The target is a DUF1499 domain-containing protein from Planctomycetia.

Target sequence: MAFGFPAFHTERYTLWEAHLDAHELAVEAILALRWTITDESDDTIRASTGISLWSWGERVTVRFRTGKTLIITSRCAIPTQCFDWGKNRSNVNAFLNRLEKLSSPADRDLR

The binder is a nanobody, numbered sequentially along the chain; the first baseline is: QVQLQESGGGLVQPGGSLRLSCAASGTIVSSVSMGWYRQAPGKERELVASIFSRGNKYYAESVEGRFTISRDNVKNTLYLQMNSLKPEDTAMYYCRDSRHRSWGQGTQVTVSS

A model of the two together, with the target as the first chain:
């Protein structure tokens, strides 16, 4: 029986802090998640989440747009062998949660 | 424009230590993400350690606890302190400025008995 096609999740996120380097923060988030960066350019980062007992891994793409907007997509590395029971959504959420923590001035809100 | 010059490599016994230096010009090491990469013969270049502009650090799992990345803003220099060296750390080590995507020429580290 065929599974999950297309098996992916995409979100858009806008970085409000004009002085922050969105590309650097994205790299930091990816590395903190222990994902492997497979390609990097000025407007795109690609990473792999690795193979597990439950999946052949996912490919994550971060694209940087105008207006400090980035688009994060997680998709199964092998579409016909994907158990995407929310794994792509979970990957995107993990990245965005990490990115938000890194972009938050932890001291700004209440010190 | 950006120039990076690594130094401090050499031959060392297993368990020994080395400190690599990367002198930078055309960039300010505290204002960009800087990193150390290494490449052994026949293998792909891999990230060893990074220090981000905000000061946060990253280490590859294989070196965590043994290597320390740091920078000296006065000398505009990036460092990699390598302790408890193992034969598998043998590689050419490269300094990188991620913002300008600039590389140094590398310094050889050889860990051999």
């Amino acid at each position: 029986m065929a599974f999950g096609f297309p098996a992916f999740h995409t979100e858009r996120y806008t970085l409000w802090e004009a002085h922050l380097d969105a590309h650097e923060l994205a790299v930091e988030a990816i590395l903190a998640l222990r994902w492997t960066i497979t390609d990097e350019s000025d407007d795109t980062i690609r990473a792999s989440t690795g193979i597990s007992l439950w999946s052949w891994g996912e490919r994550v793409t971060v694209r940087f747009r105008t207006g400090k907007t980035l688009i994060i997509t997680s998709r199964c590395a092998i579409p016909t062998q994907c158990f995407d029971w929310g794994k792509n959504r979970s990957n995107v959420n993990a990245f965005l949660n990490r990115l938000e923590k890194l972009s938050s001035p932890a001291d700004r809100d209440l010190r | 424009q950006v120039q990076l010059q690594e130094s401090g490599g050499g031959l060392v016994q297993p368990g020994g230590s080395l400190r690599l230096s990367c002198a930078a010009s055309g960039t300010i090491v505290s204002s960009v993400s800087m990193g150390w990469y290494r490449q052994a013969p026949g293998k792909e270049r891999e990230l060893v350690a990074s220090i981000f502009s905000r000061g946060n650090k990253y280490y590859a799992e294989s070196v965590e606890g043994r290597f320390t990345i740091s920078r000296d803003n006065v000398k505009n220099t990036l460092y990699l302190q390598m302790n408890s060296l193992k034969p598998e750390d043998t590689a050419m080590y490269y300094c990188r400025d991620s913002r300008h995507r600039s590389w140094g020429q590398g310094t050889q580290v050889t860990v051999s008995s």

Everything below is an in silico prediction: the structures are modelled, and the binding outcomes come from a model's scoring of the interface, not from measurement.

## Mutant 1: Asn56 to Tyr, Tyr59 to Glu

This mutant is predicted to bind far more weakly, so the baseline stays. Both swaps are in CDR2. In the baseline, Asn56 hydrogen-bonds to the target's helix residue Glu28 and rests against it, while the backbone of Tyr59 hydrogen-bonds to the target's Arg34. The model does not settle on a placement for either new side chain, so their contacts cannot be read. One possible reason is size: Tyr is much bulkier than the small, polar Asn it replaces beside Glu28.

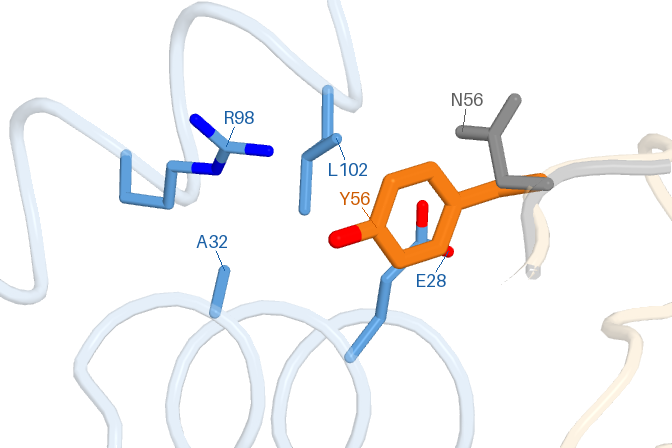
Close-up of Asn56 to Tyr near target residues Glu28, Ala32, Arg98 and Leu102, with the old side chain in gray, the new one in orange and the target in blue. Only one of the repeated predictions is pictured each time, with dashes for its possible hydrogen bonds; a bond that most other predictions lack is treated as absent in the text.

## Mutant 2: Lys57 to Pro, Arg101 to Gly

The pair ranks worse than the baseline and is not kept. Lys57, in CDR2, has no steady contact with the target, and neither does Pro57. Arg101, in CDR3, lies against the target's Ser41 and forms a salt bridge with its Asp42; Gly101 has no side chain to do either. Elsewhere, the binder's Arg99 gains contact with the target's His23, but Arg54 loses its hydrogen bond to the backbone of Leu102 and Asn56 no longer rests against Glu28. The lost contacts probably outweigh the one gained.

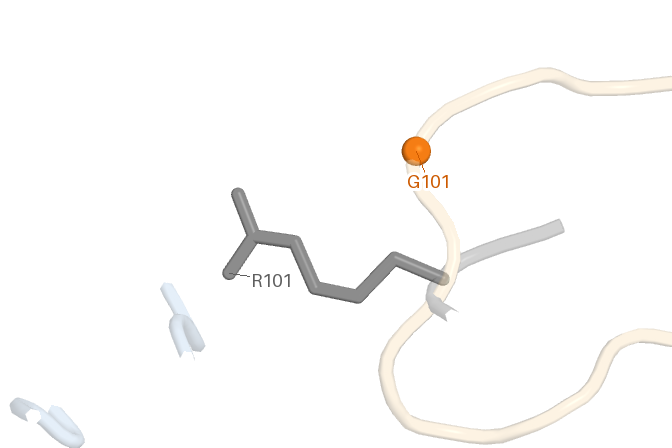
Close-up of Arg101 to Gly, with the old binder laid onto the new pose and no target residue close enough to be drawn.

## Mutant 3: Phe52 to Trp, Arg96 to Gln

Predicted affinity decreases by a large margin, and the baseline stands. Phe52, in CDR2, covers part of the target helix at Glu24 and Glu28. Arg96, in CDR3, has no steady partner on the target. The model is unsure where both replacements go. Trp is larger than Phe, so crowding against the helix is a plausible cause, though the Arg96 swap came with it and may share the blame.

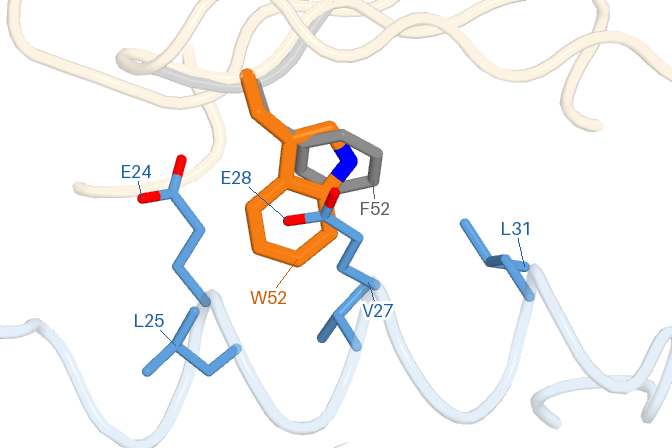
Close-up of Phe52 to Trp, laid onto the earlier design's pose, with target residues Glu24, Leu25, Val27, Glu28 and Leu31.

## Mutant 4: Asn56 to Tyr, Arg101 to Met

This combination is computed to be unfavorable, and the baseline is unchanged. It takes Asn56 away from Glu28 and Arg101 away from Ser41 and Asp42. Met is uncharged, so it cannot form the salt bridge that Arg101 makes with Asp42. Neither new side chain is placed with confidence, however, so the contacts do not show which swap costs more.

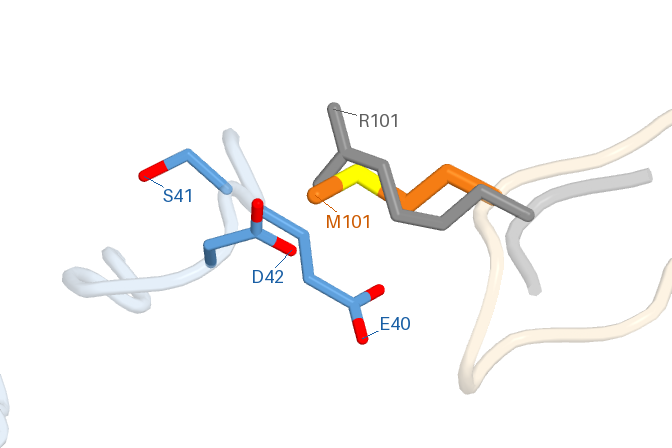
Close-up of Arg101 to Met near target residues Glu40, Ser41 and Asp42.

## Mutant 5: Arg54 to Asp, Tyr59 to Phe

These swaps are predicted to diminish binding strongly, and neither is carried forward. In the baseline, CDR2 residue Arg54 forms a salt bridge with the target's Glu28, and its side chain hydrogen-bonds to the backbone of Leu102. Asp reverses the charge, which likely sets up repulsion with Glu28. Tyr59 meets Arg34 through its own backbone, so its contact does not directly depend on the side chain that changes. Both new residues are placed only uncertainly.

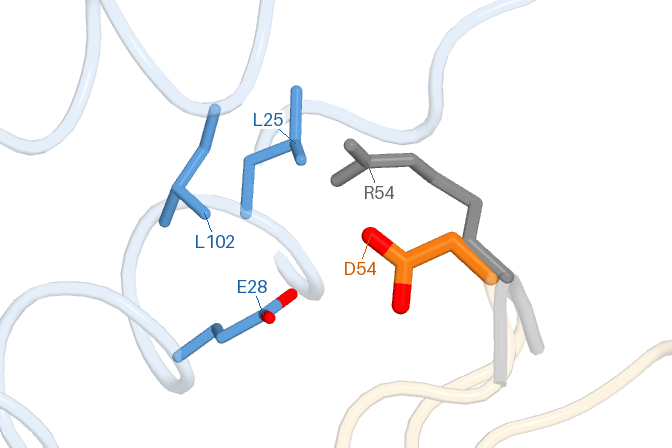
Close-up of Arg54 to Asp, laid onto the earlier design's pose, with target residues Leu25, Glu28 and Leu102.

## Mutant 6: Ser33 to Leu, Ser53 to Asn

The double mutant ranks worse, leaving the baseline in place. Both serines serve the target's Glu24. Ser33, in CDR1, sits against it and offers a backbone hydrogen bond; Ser53, in CDR2, hydrogen-bonds to it through both backbone and side chain. The model gives no dependable position for Leu33 or Asn53. A greasy Leu is probably a poor match for a charged Glu, but the effect of each swap cannot be separated.

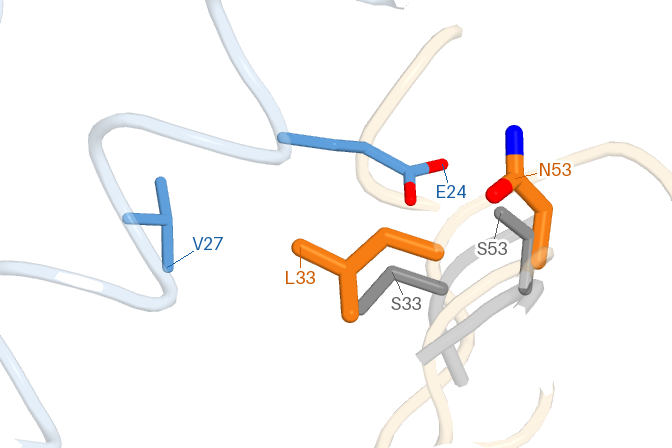
Close-up of Ser33 to Leu and Ser53 to Asn near target residues Glu24 and Val27.

## Mutant 7: Tyr58 to Asp, Arg101 to Thr

Binding is predicted to be much weaker here, and the baseline holds. Tyr58, in CDR2, lies against the target's Leu31, a greasy residue on the helix. Arg101 again gives up its contacts with Ser41 and Asp42. The placement of both new residues is unclear. Asp is small and charged, so it likely makes a poor substitute for an aromatic ring beside Leu31.

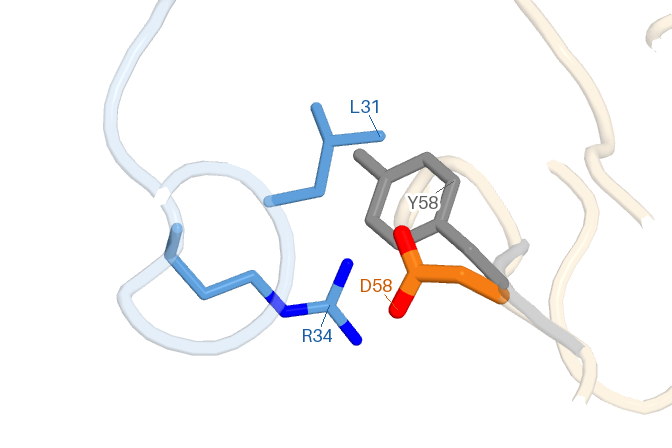
Close-up of Tyr58 to Asp, laid onto the earlier design's pose, with target residues Leu31 and Arg34.

## Mutant 8: Phe52 to Tyr, Arg96 to Tyr

The model computes this pair to be highly unfavorable, so the baseline remains. Phe52 to Tyr is a modest change on paper, adding one hydroxyl group to the ring that faces Glu24 and Glu28. Arg96 still has no steady target contact to lose. With both new tyrosines uncertainly placed, the contacts do not explain so large a drop.

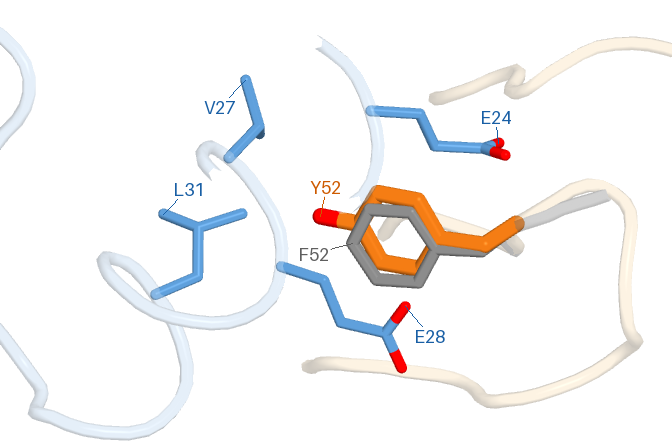
Close-up of Phe52 to Tyr, laid onto the earlier design's pose, with target residues Glu24, Val27, Glu28 and Leu31.

## Mutant 9: Ser33 to Gly, Asn56 to Lys

Predicted affinity falls sharply, and neither swap is kept. Gly33 lacks the side chain of Ser33, which neighbors Glu24. At position 56, Lys brings a positive charge toward the target's negative Glu28, where Asn had hydrogen-bonded. Charge alone would suggest a gain, yet the mutant does badly. The model is not confident about either residue's position, so the reason stays open.

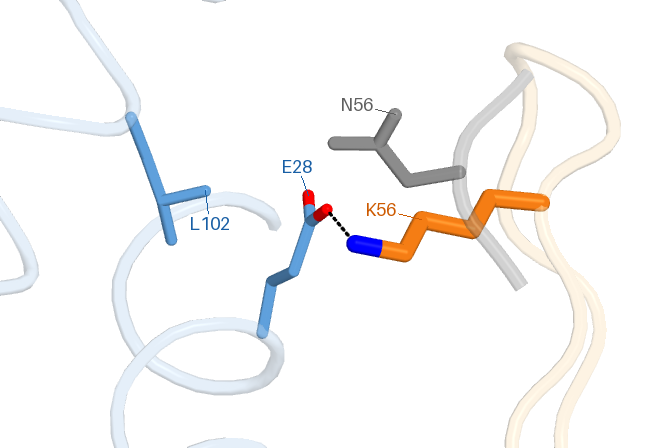
Close-up of Asn56 to Lys near target residues Glu28 and Leu102.

## Mutant 10: Tyr58 to Ile, Arg101 to Asn

This mutant ranks worse than the baseline, which is retained. Here the contacts can be followed. Ile58 leaves Leu31 and rests against Glu28 instead, while Asn101 makes only slight contact with Glu40 in place of Arg101's hold on Ser41 and Asp42. The whole pose shifts: Ser33 moves off Glu24, Asn56 no longer lies against Glu28, and the Tyr59 backbone loses its hydrogen bond to Arg34. The result fits this broad loss of contact, though neither swap can be singled out.

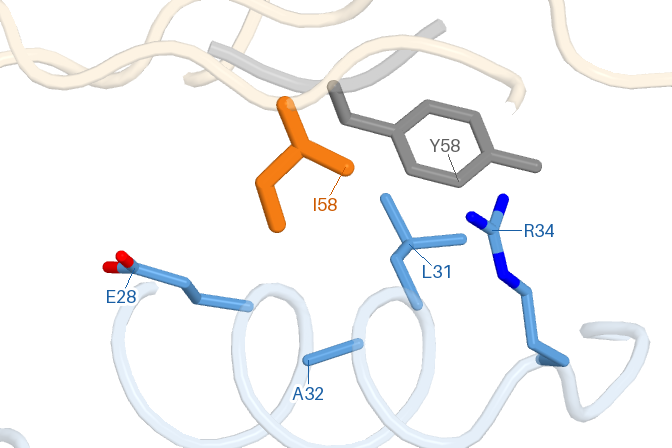
Close-up of Tyr58 to Ile near target residues Glu28, Leu31, Ala32 and Arg34.

## Mutant 11: Phe52 to Asn, Arg54 to Lys

Together these swaps are predicted to weaken binding greatly, and the baseline does not move. Lys54 keeps the positive charge that Arg54 uses to pair with Glu28. Asn52, by contrast, is small and polar, and it probably cannot replace the broad surface Phe52 lays over Glu24 and Glu28. That is only an inference, since neither new side chain has a reliable position.

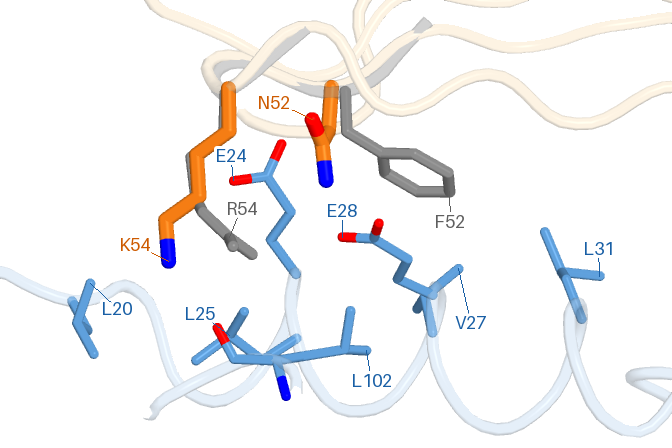
Close-up of Phe52 to Asn and Arg54 to Lys, laid onto the earlier design's pose, with target residues including Glu24, Val27, Glu28, Leu31 and Leu102.

## Mutant 12: Ser33 to His, Arg101 to Phe

This mutant is predicted to bind more tightly and becomes the baseline, carrying His33 and Phe101 forward. His33 still sits against Glu24, without the backbone hydrogen bond Ser33 made. Phe101 gives up the salt bridge with Asp42 but lies against Glu40, Ser41 and Asp42. Elsewhere, Asn56 reaches the target's Arg111, and Arg96 forms a salt bridge with Glu40. Phe's large aromatic surface may compensate for the lost charge, but the two swaps share the credit.

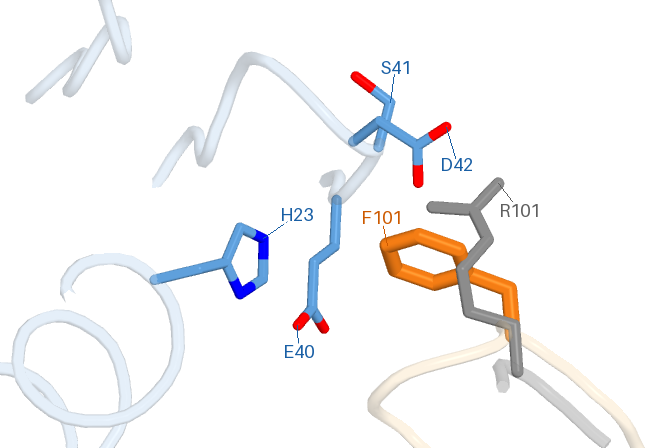
Close-up of Arg101 to Phe near target residues His23, Glu40, Ser41 and Asp42.

## Mutant 13: Phe52 to Met, Arg96 to Tyr

Measured against the new baseline, the pair ranks better, so Met52 and Tyr96 are carried forward too. Phe52 had covered Glu24, Val27 and Glu28; Met52 keeps only Glu28. Tyr96 trades Arg96's salt bridge with Glu40 for contact with the same residue. The pose shifts, and the binder's framework residue Tyr37 now touches the target's Ile37 and Thr38 and hydrogen-bonds to Glu40. In exchange, Asn56 leaves Arg111, Tyr58 loses a hydrogen bond to Arg34, and Phe101 moves off Glu40. The new Tyr37 contacts may account for the gain.

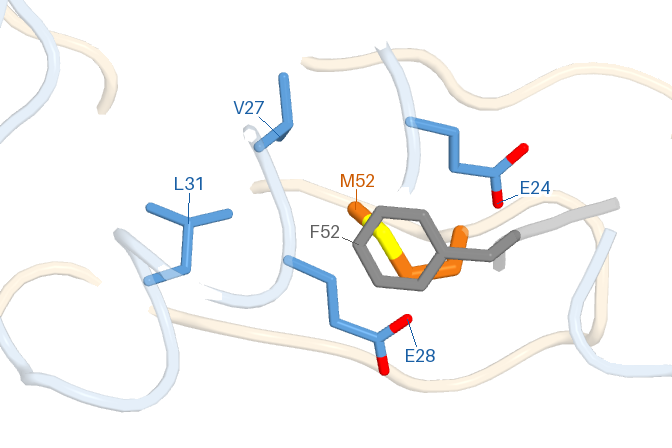
Close-up of Phe52 to Met near target residues Glu24, Val27, Glu28 and Leu31.

## Mutant 14: Arg54 to Glu, Phe101 to Val

The model predicts a large drop in binding, and the baseline is kept. Arg54's salt bridge with Glu28 disappears, and Glu54 ends up close to both Glu24 and Glu28. Like charges so near one another probably repel. Val101 still touches Ser41 and Asp42 but loses His23, which Phe101 had reached. That second loss may add to the first.

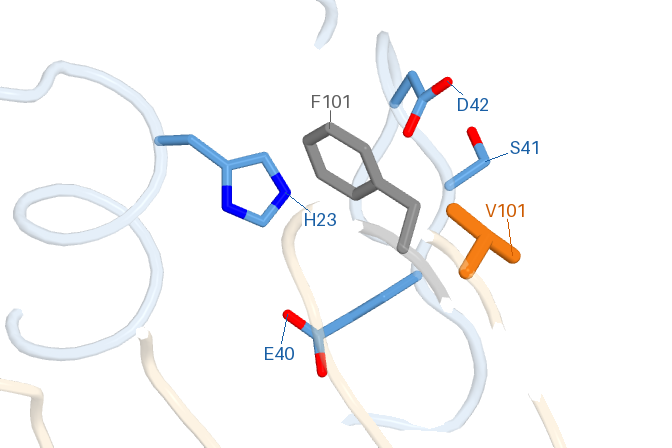
Close-up of Phe101 to Val near target residues His23, Glu40, Ser41 and Asp42.

## Mutant 15: Met52 to Lys, Tyr58 to Pro

This double swap is computed to be very unfavorable, and the baseline survives. Lys52 does find a partner, as its side chain hydrogen-bonds to the backbone of Glu24 and lies against that residue, but it leaves Glu28. Tyr58 had hydrogen-bonded to Glu28 and covered Glu28, Leu31 and Ala32; Pro58 touches only Leu31. The binder's Glu61 gains contact with Arg34, while Tyr37 loses Thr38 and Phe101 loses His23. Pro's smaller, nonaromatic side chain likely contributes to the loss.

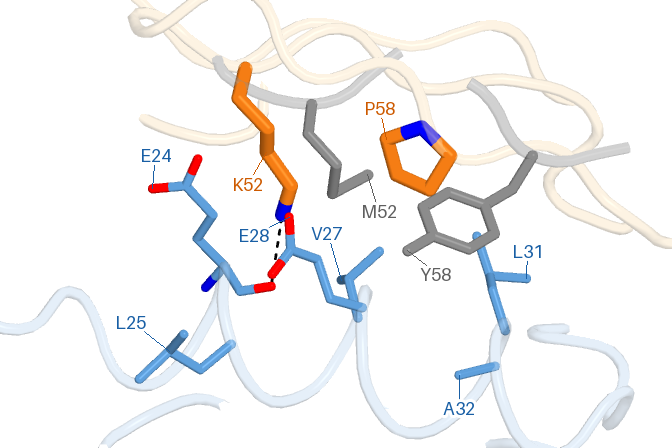
Close-up of Met52 to Lys and Tyr58 to Pro near target residues Glu24, Leu25, Val27, Glu28, Leu31 and Ala32.

## Mutant 16: His33 to Ser, Arg54 to His

Predicted affinity increases, and this mutant becomes the baseline, with Ser restored at position 33 and His54 carried forward. His33 had hydrogen-bonded to Glu24 and touched Val27; Ser33 keeps only the contact with Glu24. Arg54's salt bridge with Glu28 gives way to hydrogen bonds from His54 to both Glu28 and Arg111, along with contact against Arg111. A polar aromatic side chain can plausibly suit both neighbors, where Arg would bring like charge toward Arg111. Still, the swaps were not tested apart.

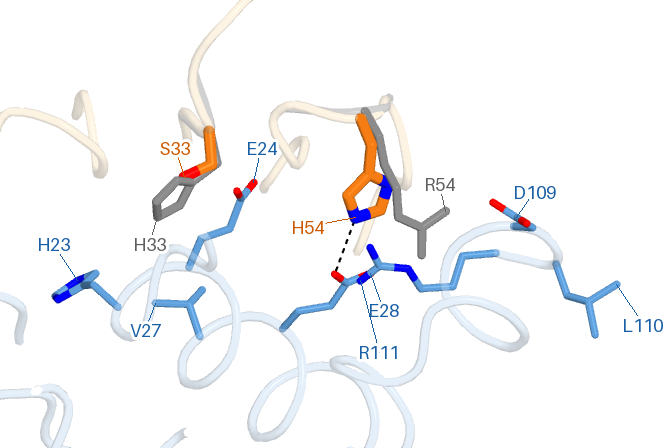
Close-up of Arg54 to His and His33 to Ser near target residues His23, Glu24, Val27, Glu28, Asp109, Leu110 and Arg111.

## Mutant 17: Arg99 to Pro, Phe101 to Ala

This mutant ranks far worse, and the baseline stays. In CDR3, Arg99 forms a salt bridge with the target's Asp21, and uncharged Pro99 finds no steady partner. Ala101 keeps only Ser41 of the three residues Phe101 touches, giving up His23 and Asp42. Ser98 gains a hydrogen bond to His23, which evidently does not make up the difference. Lost charge pairing and lost aromatic surface are both likely causes.

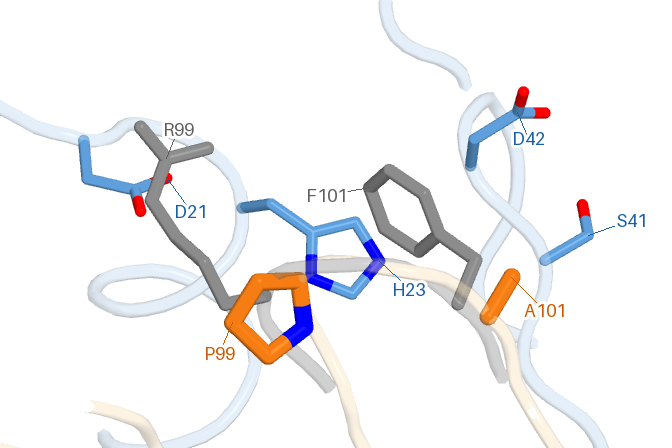
Close-up of Phe101 to Ala and Arg99 to Pro near target residues Asp21, His23, Ser41 and Asp42.

## Mutant 18: His54 to Ser, Tyr96 to Arg

These swaps are predicted to diminish binding severely, and the baseline is unchanged. Ser54 makes only faint contact with Glu24, Glu28 and Arg111, without the hydrogen bonds of His54. Arg96 has a charge opposite to Glu40's, yet it scarcely meets that residue. Phe101 gains Glu40, but Tyr37 loses both its contact with Ile37 and its hydrogen bond to Glu40. Ser is probably too small to fill the place of His54; the Tyr96 swap may matter as much.

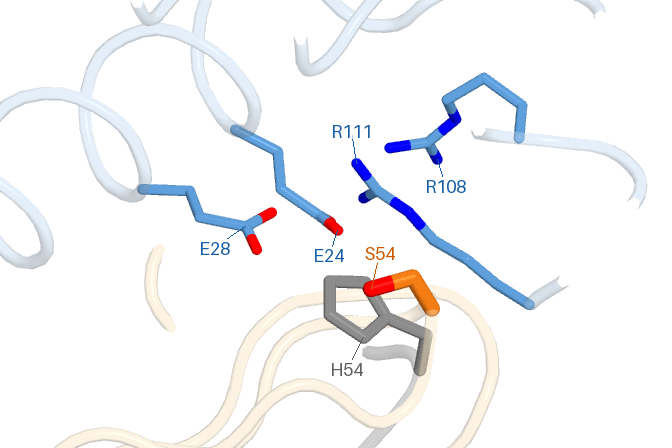
Close-up of His54 to Ser near target residues Glu24, Glu28, Arg108 and Arg111.

## The final design

The overall best is mutant 16, which ranks far better than the starting nanobody. It differs from the start by Phe52 to Met, Arg54 to His, Arg96 to Tyr and Arg101 to Phe.

Final sequence: QVQLQESGGGLVQPGGSLRLSCAASGTIVSSVSMGWYRQAPGKERELVASIMSHGNKYYAESVEGRFTISRDNVKNTLYLQMNSLKPEDTAMYYCYDSRHFSWGQGTQVTVSS

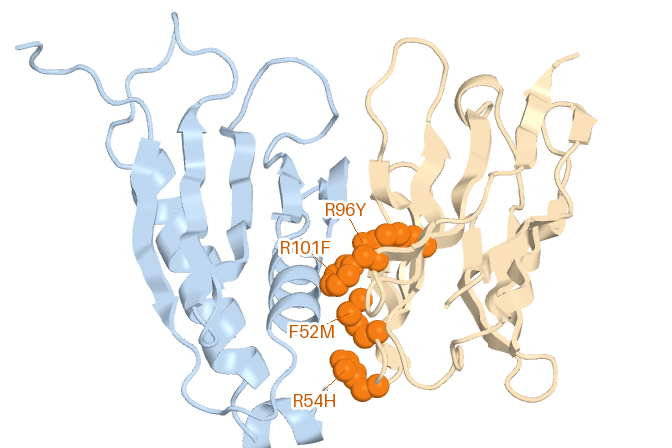
The whole final complex, with the target in pale blue, the binder in pale orange and the side chains that differ from the start as orange spheres.

## What this target wants from a binder

The binding site is rich in acidic residues, with a few arginines and some greasy patches between them. The predictions favor a binder that answers each in turn.

Along the helix, position 54 needs a side chain that can satisfy Glu28. His, which also reaches Arg111, is in the best design, and Arg is workable. Asp and Glu both coincide with large losses, so negative charge there is best avoided. Asn56 and Tyr58 are worth keeping: every replacement tried, Tyr or Lys at 56 and Asp, Ile or Pro at 58, belongs to a losing pair. Met is favored at 52, where Trp, Tyr, Asn and Lys all appear in poor mutants. Ser suits position 33, although His also appears in an improved design.

On the strand side, position 101 favors Phe, which covers His23, Ser41 and Asp42. Smaller side chains there go with weaker predicted binding. Tyr96 works beside Glu40 in the final design, but the same residue fails in an earlier pairing, so its value seems to depend on its surroundings. Arg99 is best left to pair with Asp21.

The framework contributes as well. Tyr37 and Leu47 meet Ile37, while Arg45 pairs with Asp39, Glu44 with Arg59 and Glu64 with Arg34. None of these was varied, so their importance is inferred from contacts alone. Because every mutant here combines two swaps, the lessons for single positions remain tentative, and testing the swaps separately would sharpen them.